# Swapping side chains on a minibinder for a DUF2325 protein

Our target was a DUF2325 domain-containing protein from Sporomusaceae, possibly a single domain of it. Its site combined hydrophobic side chains from strands and helices with a few charged groups and exposed backbone.

The target sequence: MSVMVIGGDYLGVIEKNLYSLGVTKLVHIDGRKAIKKSRLNIPKQISCVLVFTDYVNHNIVKIVKDAAKTQGVPSFFTKRSWGAMEAASMQDELLKLQRAN

The starting binder, 93 residues long: NGEMSEDEQEDMLSMFQLMFHLLEKQFKRIKSSKKVSEDMKKAIEEEVSSIRSLVKEIEKAREKGEKKRVQRLFKELQRKILELFRLLRKARN

A model of the two together, with the target as the first chain:
């Protein structure tokens, strides 16, 4: 499954966490670039969109919400700091599973 | 201080809902597998159902402005999502 990520700069452990959750391909878009049109078109192969709200131009949240609603694509909006914290928790859980067996 | 703003609550819930969405897609693949026991599938389905109910409970608590309850429920949600992740990893190998 392919996920579009908007913002977040370097993903680091977040990327590893997404792959652990079943993602096979990431389409990562710089959230600081202006979206030159008032409308975003989400490619058909994208299963969901993740936006890091603390790393995007302010108008991008509305643009993504409108596009995702129109195209029926699930979208998620969160701080990168929350994403990194949850990714670390998931990696710690993976380590526990490996050591238990 | 253990209180989150409404914006922080929304962002945190969205992160958990993303994780849950991805884990649900993994479970869809496992449902048709003959390699996974029916007991394991039942355990996963029960956890998925519990998480759905918990997300609804969080949304209700947010609407009522019950910030302490929301924080307690977020801790419970994190635990359940990690348990779902653990079950799915075990079921695959």

The binder's first helix ran from target Lys79 and Trp82, past Leu50 and Phe76, to Met1 and Leu21. Its third helix met target Met90, Leu94 and Leu97. Every structure and binding outcome here was computed, and none was measured.

## Trial 1: Met12→Ile/Leu22→Lys

We begin with Met12→Ile/Leu22→Lys, which was predicted to bind far less strongly than the starting design. Binder Met12 had rested on target Trp82, and binder Leu22 among target Met1, Leu21 and Val23. The variant could not be placed reliably. Burying a charge in that greasy patch was a plausible cause, though the swaps were not separated.

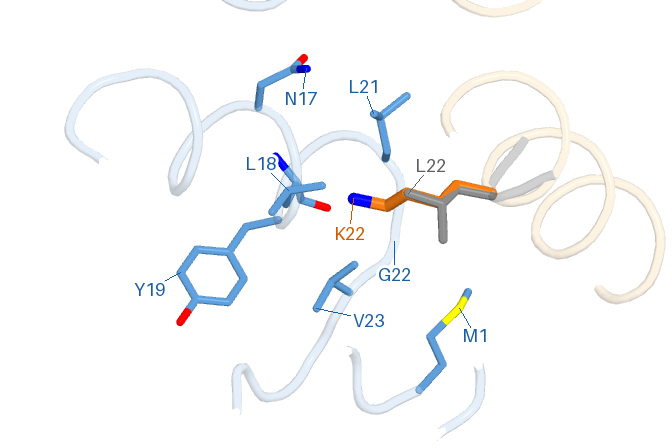
Leu22→Lys laid onto the earlier pose, with the old side chain gray, the new one orange, and target residues including Met1, Leu21 and Val23 blue. Throughout, dashed lines are the polar contacts of just the one model drawn; the discussion ignores those that don't recur across predictions.

## Trial 2: Met15→Leu/Leu18→Tyr/Leu23→Trp/Arg86→Trp

The Met15→Leu/Leu18→Tyr/Leu23→Trp/Arg86→Trp change hurt predicted binding badly. Binder Met15 had touched target Thr78, Gly83 and Glu86, and binder Leu18 target Leu50 and Phe76. The tryptophans replaced side chains lying against target Leu21 and Leu97. No dependable pose emerged, so crowding by the new rings remained a guess.

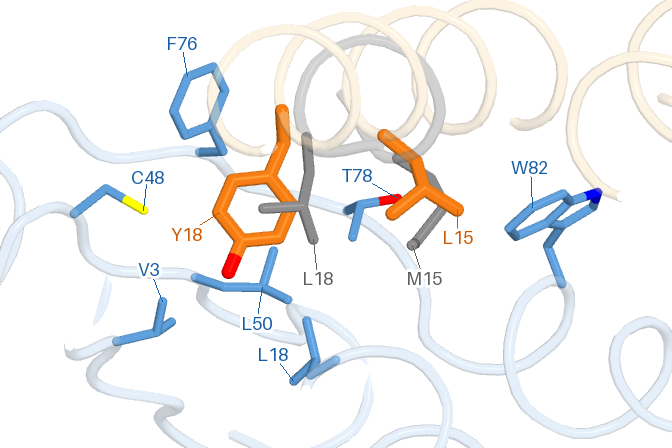
Leu18→Tyr and Met15→Leu, with target Leu50, Phe76 and Thr78.

## Trial 3: Glu10→Leu/Leu18→Val/Leu82→Pro/Arg86→Lys

Glu10→Leu/Leu18→Val/Leu82→Pro/Arg86→Lys yielded a far looser binder in the prediction, with no trustworthy pose. Binder Glu10 had lacked a steady partner, while binder Leu82 and Arg86 had met target Met90 and Leu97. Proline may have disrupted the third helix, and valine may have fallen short of target Leu50 and Phe76.

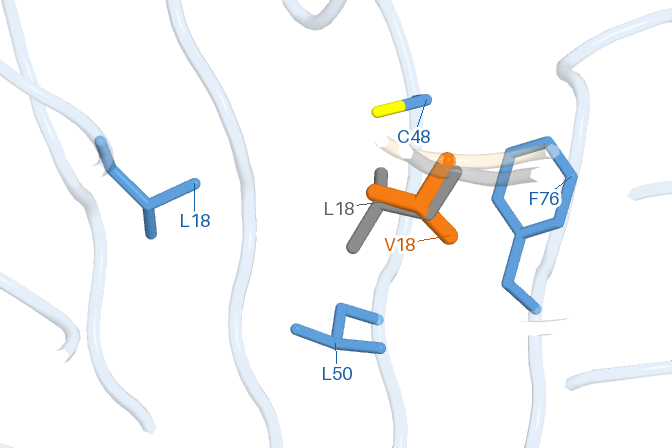
Leu18→Val, with target Cys48, Leu50 and Phe76.

## Trial 4: Phe16→Arg/Gln78→Tyr

The Phe16→Arg/Gln78→Tyr variant was predicted to bind about as strongly as the start, which remained the current lead. Arginine added a salt bridge to target Glu86, while tyrosine left that glutamate for hydrogen bonds with target Ser89 and the Met90 backbone. Binder Asp11 lost its backbone hydrogen bond to target Thr78, so gains and losses may have cancelled.

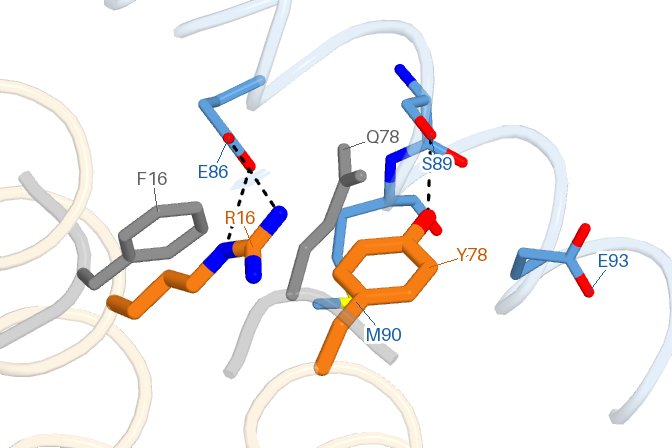
Gln78→Tyr and Phe16→Arg, with target Glu86, Ser89 and Met90.

## Trial 5: Leu22→Tyr/Gln78→Arg

Leu22→Tyr/Gln78→Arg sharply weakened modelled binding and left the pose uncertain. Binder Gln78 had hydrogen-bonded to target Glu86, and arginine may not have preserved that. Tyrosine was perhaps too bulky or polar for leucine's place among target Met1, Leu21 and Val23.

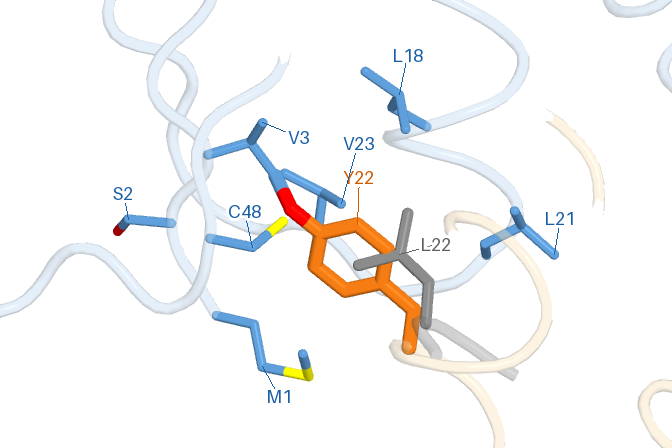
Leu22→Tyr, with target Met1, Leu21 and Val23.

## Trial 6: Glu8→Asp/Phe16→Lys

Glu8→Asp/Phe16→Lys yielded a tighter predicted binder and became the current lead. Lysine formed a salt bridge with target Glu86, where phenylalanine had only packed. The shorter aspartate stayed on target Trp82 but ceded the salt bridge with target Lys79 to binder Asp11. Charge pairing plausibly helped, although arginine at binder position 16 had made the same bridge without a net gain.

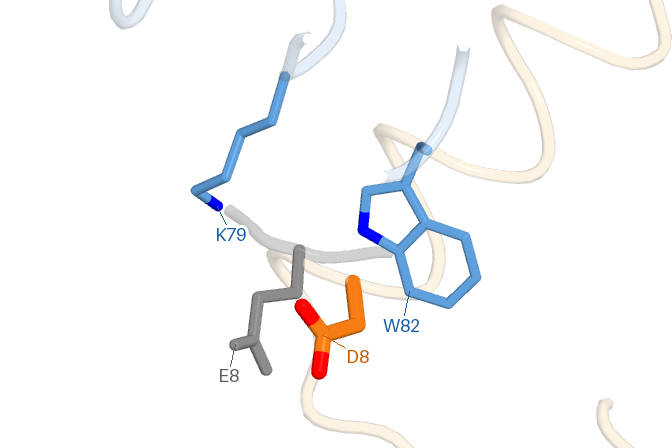
Glu8→Asp, with target Lys79 and Trp82.

## Trial 7: Asp11→Gln/Phe85→Lys

The Asp11→Gln/Phe85→Lys variant was computed to bind less strongly than the current lead. Glutamine traded the salt bridge with target Lys79 for a hydrogen bond to its backbone, and binder Asp8 took over the bridge. Lysine reached target Ser20 but abandoned phenylalanine's contacts with target Leu21, Met90, Leu94 and Leu97, probably the costlier loss.

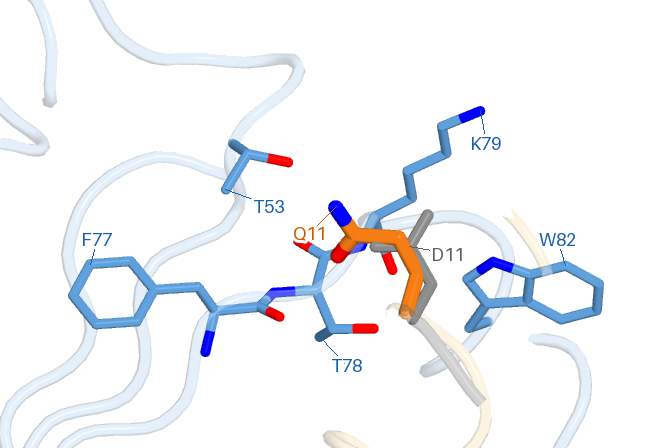
Asp11→Gln, with target Thr78, Lys79 and Trp82.

## Trial 8: Met4→Gly/Met19→Leu

The Met4→Gly/Met19→Leu change greatly hurt predicted binding. Glycine, having no side chain, gave up the binder loop's hold on target Trp82. Leucine kept target Leu21 but exchanged Glu86 for Met90, and binder Asp11 lost its salt bridge. A floppier loop and altered packing may both have contributed.

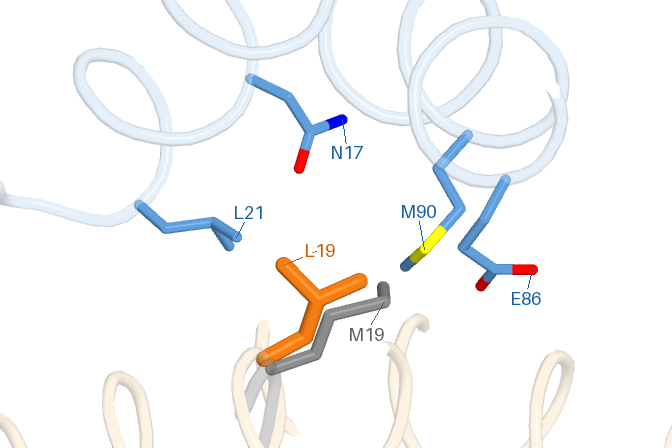
Met19→Leu, with target Leu21, Glu86 and Met90.

## Trial 9: Met12→Ile/Lys25→Leu/Gln26→Ile/Phe85→Met

Met12→Ile/Lys25→Leu/Gln26→Ile/Phe85→Met gave a much looser modelled binder. The first two swaps kept their target partners, Trp82 and Met1. But isoleucine could not reproduce binder Gln26's hydrogen bond to the backbone of target Leu21, and binder Met85 missed target Leu97. Either loss could have mattered.

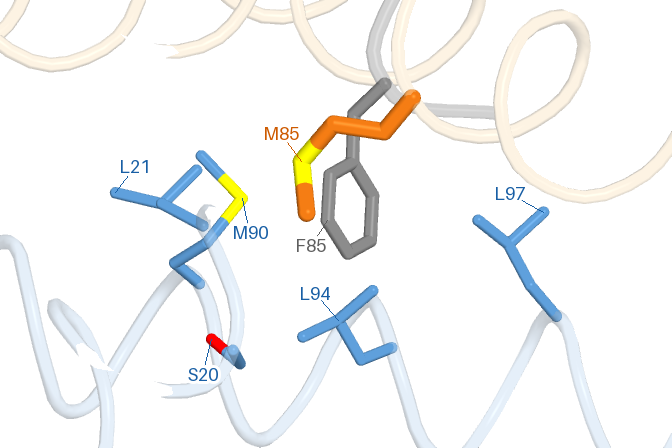
Phe85→Met, with target Met90, Leu94 and Leu97.

## Trial 10: Leu22→Glu/Gln26→Glu

With Leu22→Glu/Gln26→Glu, predicted binding fell far below the current lead's, and no reliable pose remained. Glutamate likely suited neither place: binder position 22 had faced hydrophobic side chains, and position 26 had bonded to the backbone of target Leu21, presumably as a hydrogen donor, which a carboxylate cannot be.

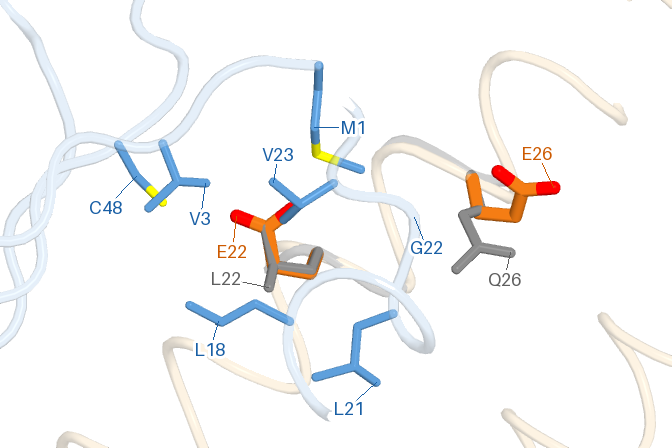
Leu22→Glu and Gln26→Glu laid onto the earlier pose, with target Leu21, Gly22 and Val23.

## Trial 11: Asp8→Leu/Gln78→His

The Asp8→Leu/Gln78→His change was roughly neutral for computed binding and was not kept. Leucine lay against target Trp82, as aspartate had. Histidine met target Met90, whereas glutamine had only grazed target Glu86 and Ser89. That gain perhaps offset binder Asp11's lost salt bridge.

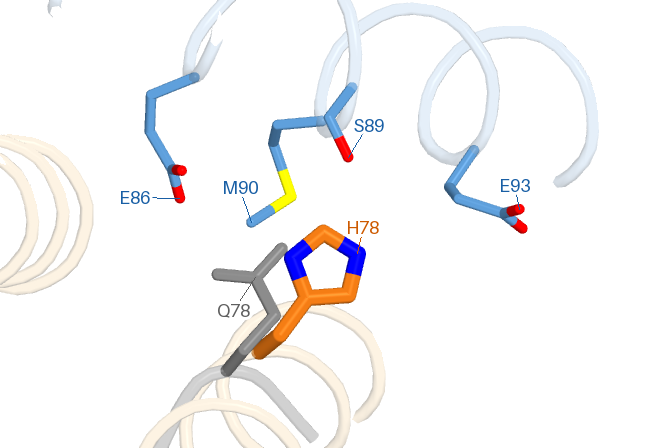
Gln78→His, with target Glu86, Ser89 and Met90.

## Trial 12: Gln17→Ile/Leu23→Met/Leu82→Tyr/Phe85→Leu

Gln17→Ile/Leu23→Met/Leu82→Tyr/Phe85→Leu yielded a far weaker predicted binder. Binder Gln17 and Leu23 had touched target Phe76 and Leu21, while binder Leu82 and Phe85 had shared target Met90. Without a credible new pose, the contacts could not explain the drop.

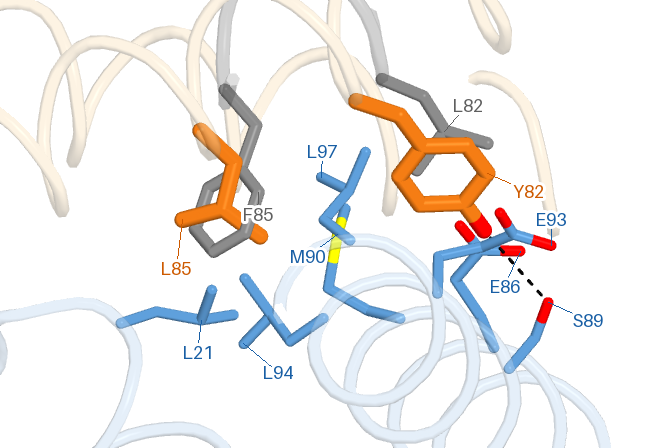
Phe85→Leu and Leu82→Tyr, with target Met90, Glu93 and Leu94.

## Trial 13: Lys25→Pro/Arg89→Glu

The Lys25→Pro/Arg89→Glu variant was modelled as binding much less strongly than the current lead. Proline still touched target Met1 but, lacking a backbone amide hydrogen, probably strained the first helix. Glutamate lost arginine's contact with target Leu94 and found no steady replacement.

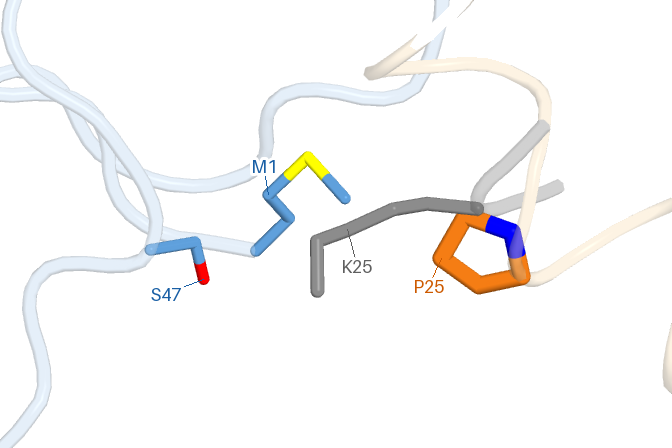
Lys25→Pro, with target Met1 and Ser47.

## Trial 14: Asp11→Ser/Leu18→Phe/Gln78→Lys/Arg89→Gln

Asp11→Ser/Leu18→Phe/Gln78→Lys/Arg89→Gln left predicted binding about level, so the current lead stood. Serine bonded to the backbone of target Lys79 as binder Asp8 took the salt bridge. Phenylalanine added target Val3, Leu18 and Cys48 to leucine's partners, and lysine bonded to target Ser89. Glutamine let go of target Leu94, among losses that may have balanced these gains.

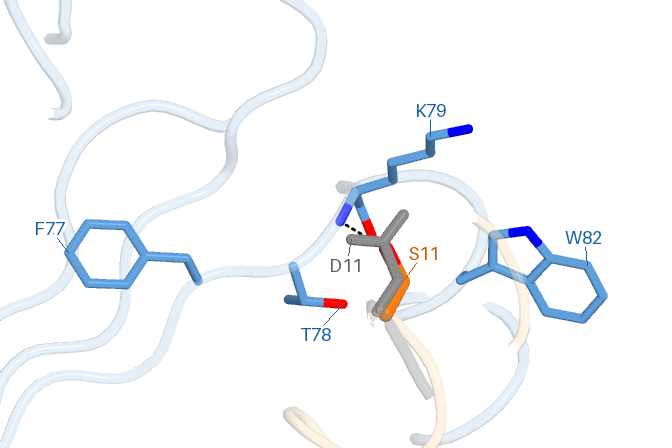
Asp11→Ser, with target Thr78, Lys79 and Trp82.

## Trial 15: Asp11→Ser/Met15→Tyr/Leu18→Met/Val48→Ile

Asp11→Ser/Met15→Tyr/Leu18→Met/Val48→Ile produced a tighter computed binder, and all four swaps were carried forward. Tyrosine kept target Gly83 and Glu86, added Leu50 and Ala87, and hydrogen-bonded to target Asn17. Flexible binder Met18 reached target Leu18 as well as Leu50 and Phe76, while binder position 48 stayed off the interface. Serine behaved much as in the previous trial, suggesting that the difference lay among the other swaps.

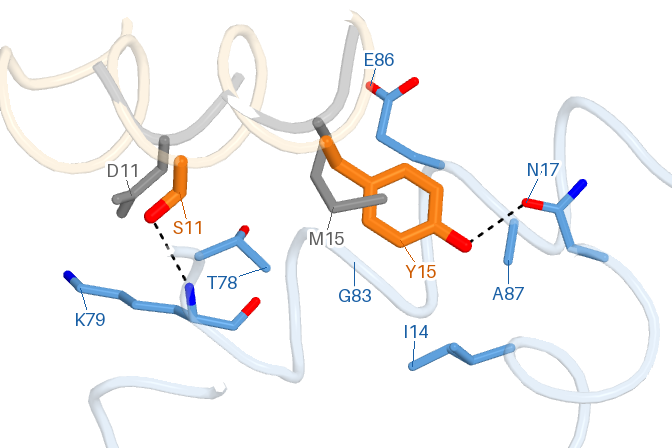
Met15→Tyr and Asp11→Ser, with target Asn17, Lys79 and Ala87.

## Trial 16: Met4→Phe/Ser11→Leu/Tyr15→Phe/Leu22→Met

The Met4→Phe/Ser11→Leu/Tyr15→Phe/Leu22→Met variant was predicted to bind far less strongly than the current lead. Binder positions 4 and 11 both left target Trp82, and removing the two hydroxyls removed hydrogen bonds to target Asn17 and the Lys79 backbone. Binder Met22 gained target Val3 and Leu18, apparently too little to compensate.

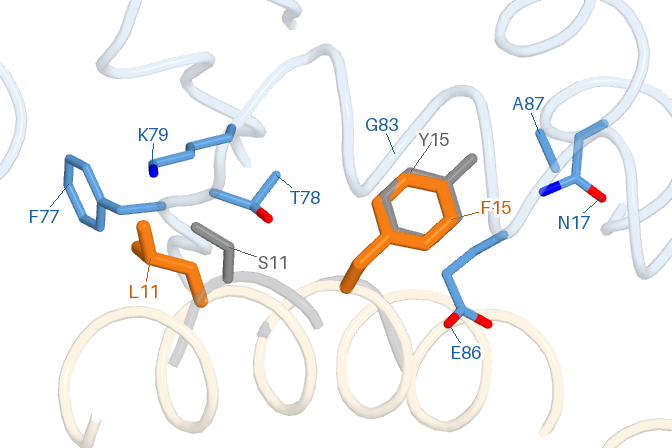
Tyr15→Phe and Ser11→Leu, with target Asn17, Thr78 and Lys79.

## Trial 17: Met12→Tyr/His21→Phe

The Met12→Tyr/His21→Phe change helped modelled binding, and this variant became the current lead. Tyrosine kept target Trp82 and extended to Met85. Phenylalanine gave up histidine's hydrogen bond to the backbone of target Ser47 but lay against Ser47, Cys48, Pro74 and Phe76. Both rings plausibly suited these largely nonpolar surfaces, though neither was tested alone.

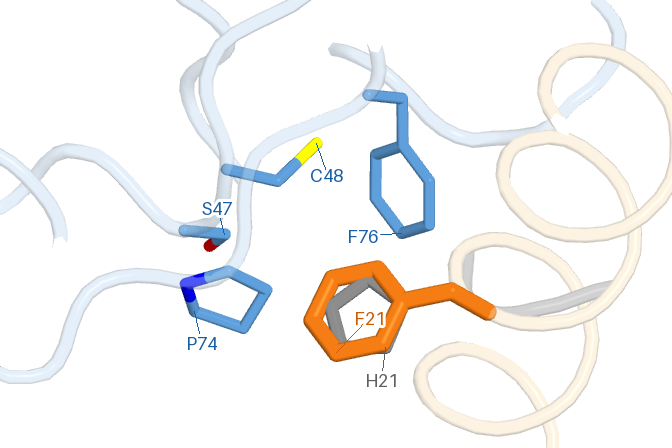
His21→Phe, with target Ser47, Cys48, Pro74 and Phe76.

## Trial 18: Met4→Leu/Gln78→Leu

Met4→Leu/Gln78→Leu yielded a looser predicted binder than the current lead. Binder Leu4 still touched target Trp82, but binder Leu78 could not make the hydrogen bonds that glutamine by then formed with target Glu86 and Ser89. Losing them may have been the cost.

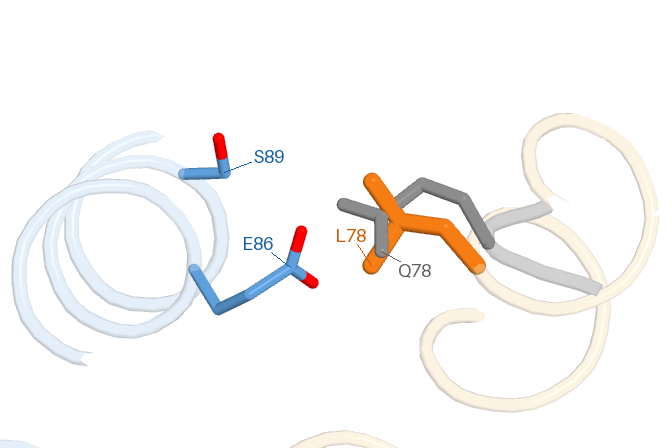
Gln78→Leu, with target Glu86 and Ser89.

## Trial 19: Met4→Lys/Lys25→Glu/Phe85→Tyr/Arg86→Ala

The Met4→Lys/Lys25→Glu/Phe85→Tyr/Arg86→Ala variant was computed to bind less strongly than the current lead. Lysine lost target Trp82, glutamate lost target Ser47, and alanine lost target Leu97. Tyrosine retained only target Leu94 from phenylalanine's partners, perhaps because its hydroxyl fitted poorly in a hydrophobic patch.

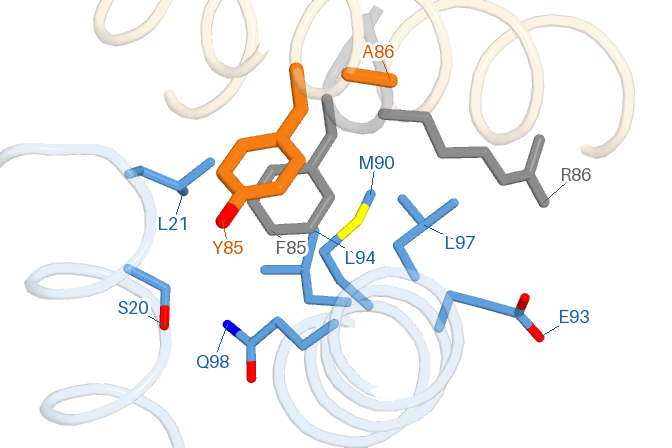
Phe85→Tyr and Arg86→Ala, with target Met90, Leu94 and Leu97.

## The resulting design

The best design came from trial 17 and was predicted to bind far more strongly than the start, with a confidently modelled interface. It carried Glu8→Asp/Asp11→Ser/Met12→Tyr/Met15→Tyr/Phe16→Lys/Leu18→Met/His21→Phe/Val48→Ile.

Its sequence: NGEMSEDDQESYLSYKQMMFFLLEKQFKRIKSSKKVSEDMKKAIEEEISSIRSLVKEIEKAREKGEKKRVQRLFKELQRKILELFRLLRKARN

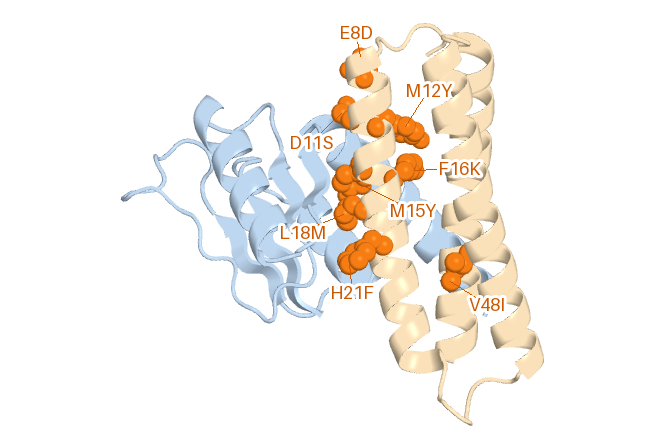
The whole final complex, with the target pale blue, the binder pale orange and side chains that differ from the start as orange spheres.

So what did this target want? Swaps always came in groups, so each preference is an inference. Along the binder's first helix, the predictions favored broad packing: Tyr12 on target Trp82 and Met85, Tyr15 and Met18 around target Leu50, Phe21 by target Pro74 and Phe76, and Leu22 among target Met1, Leu21 and Val23. They also favored matched polar partners, with binder Asp7 and Asp8 facing target Lys79, a small Ser11 beside target Thr78, binder Lys16 opposite target Glu86, and binder Gln26 bonding to target backbone.

Elsewhere on the binder, they favored keeping Met4 by target Trp82 and Phe85 against target Met90, Leu94 and Leu97, while position 78 tolerated several hydrogen-bonding side chains. They disfavored designs that put proline in a contacting helix, placed a charge or a ring at binder position 22, replaced binder Phe85, or exchanged the hydrogen-bonding groups at binder positions 11, 15, 26 or 78 for purely nonpolar ones.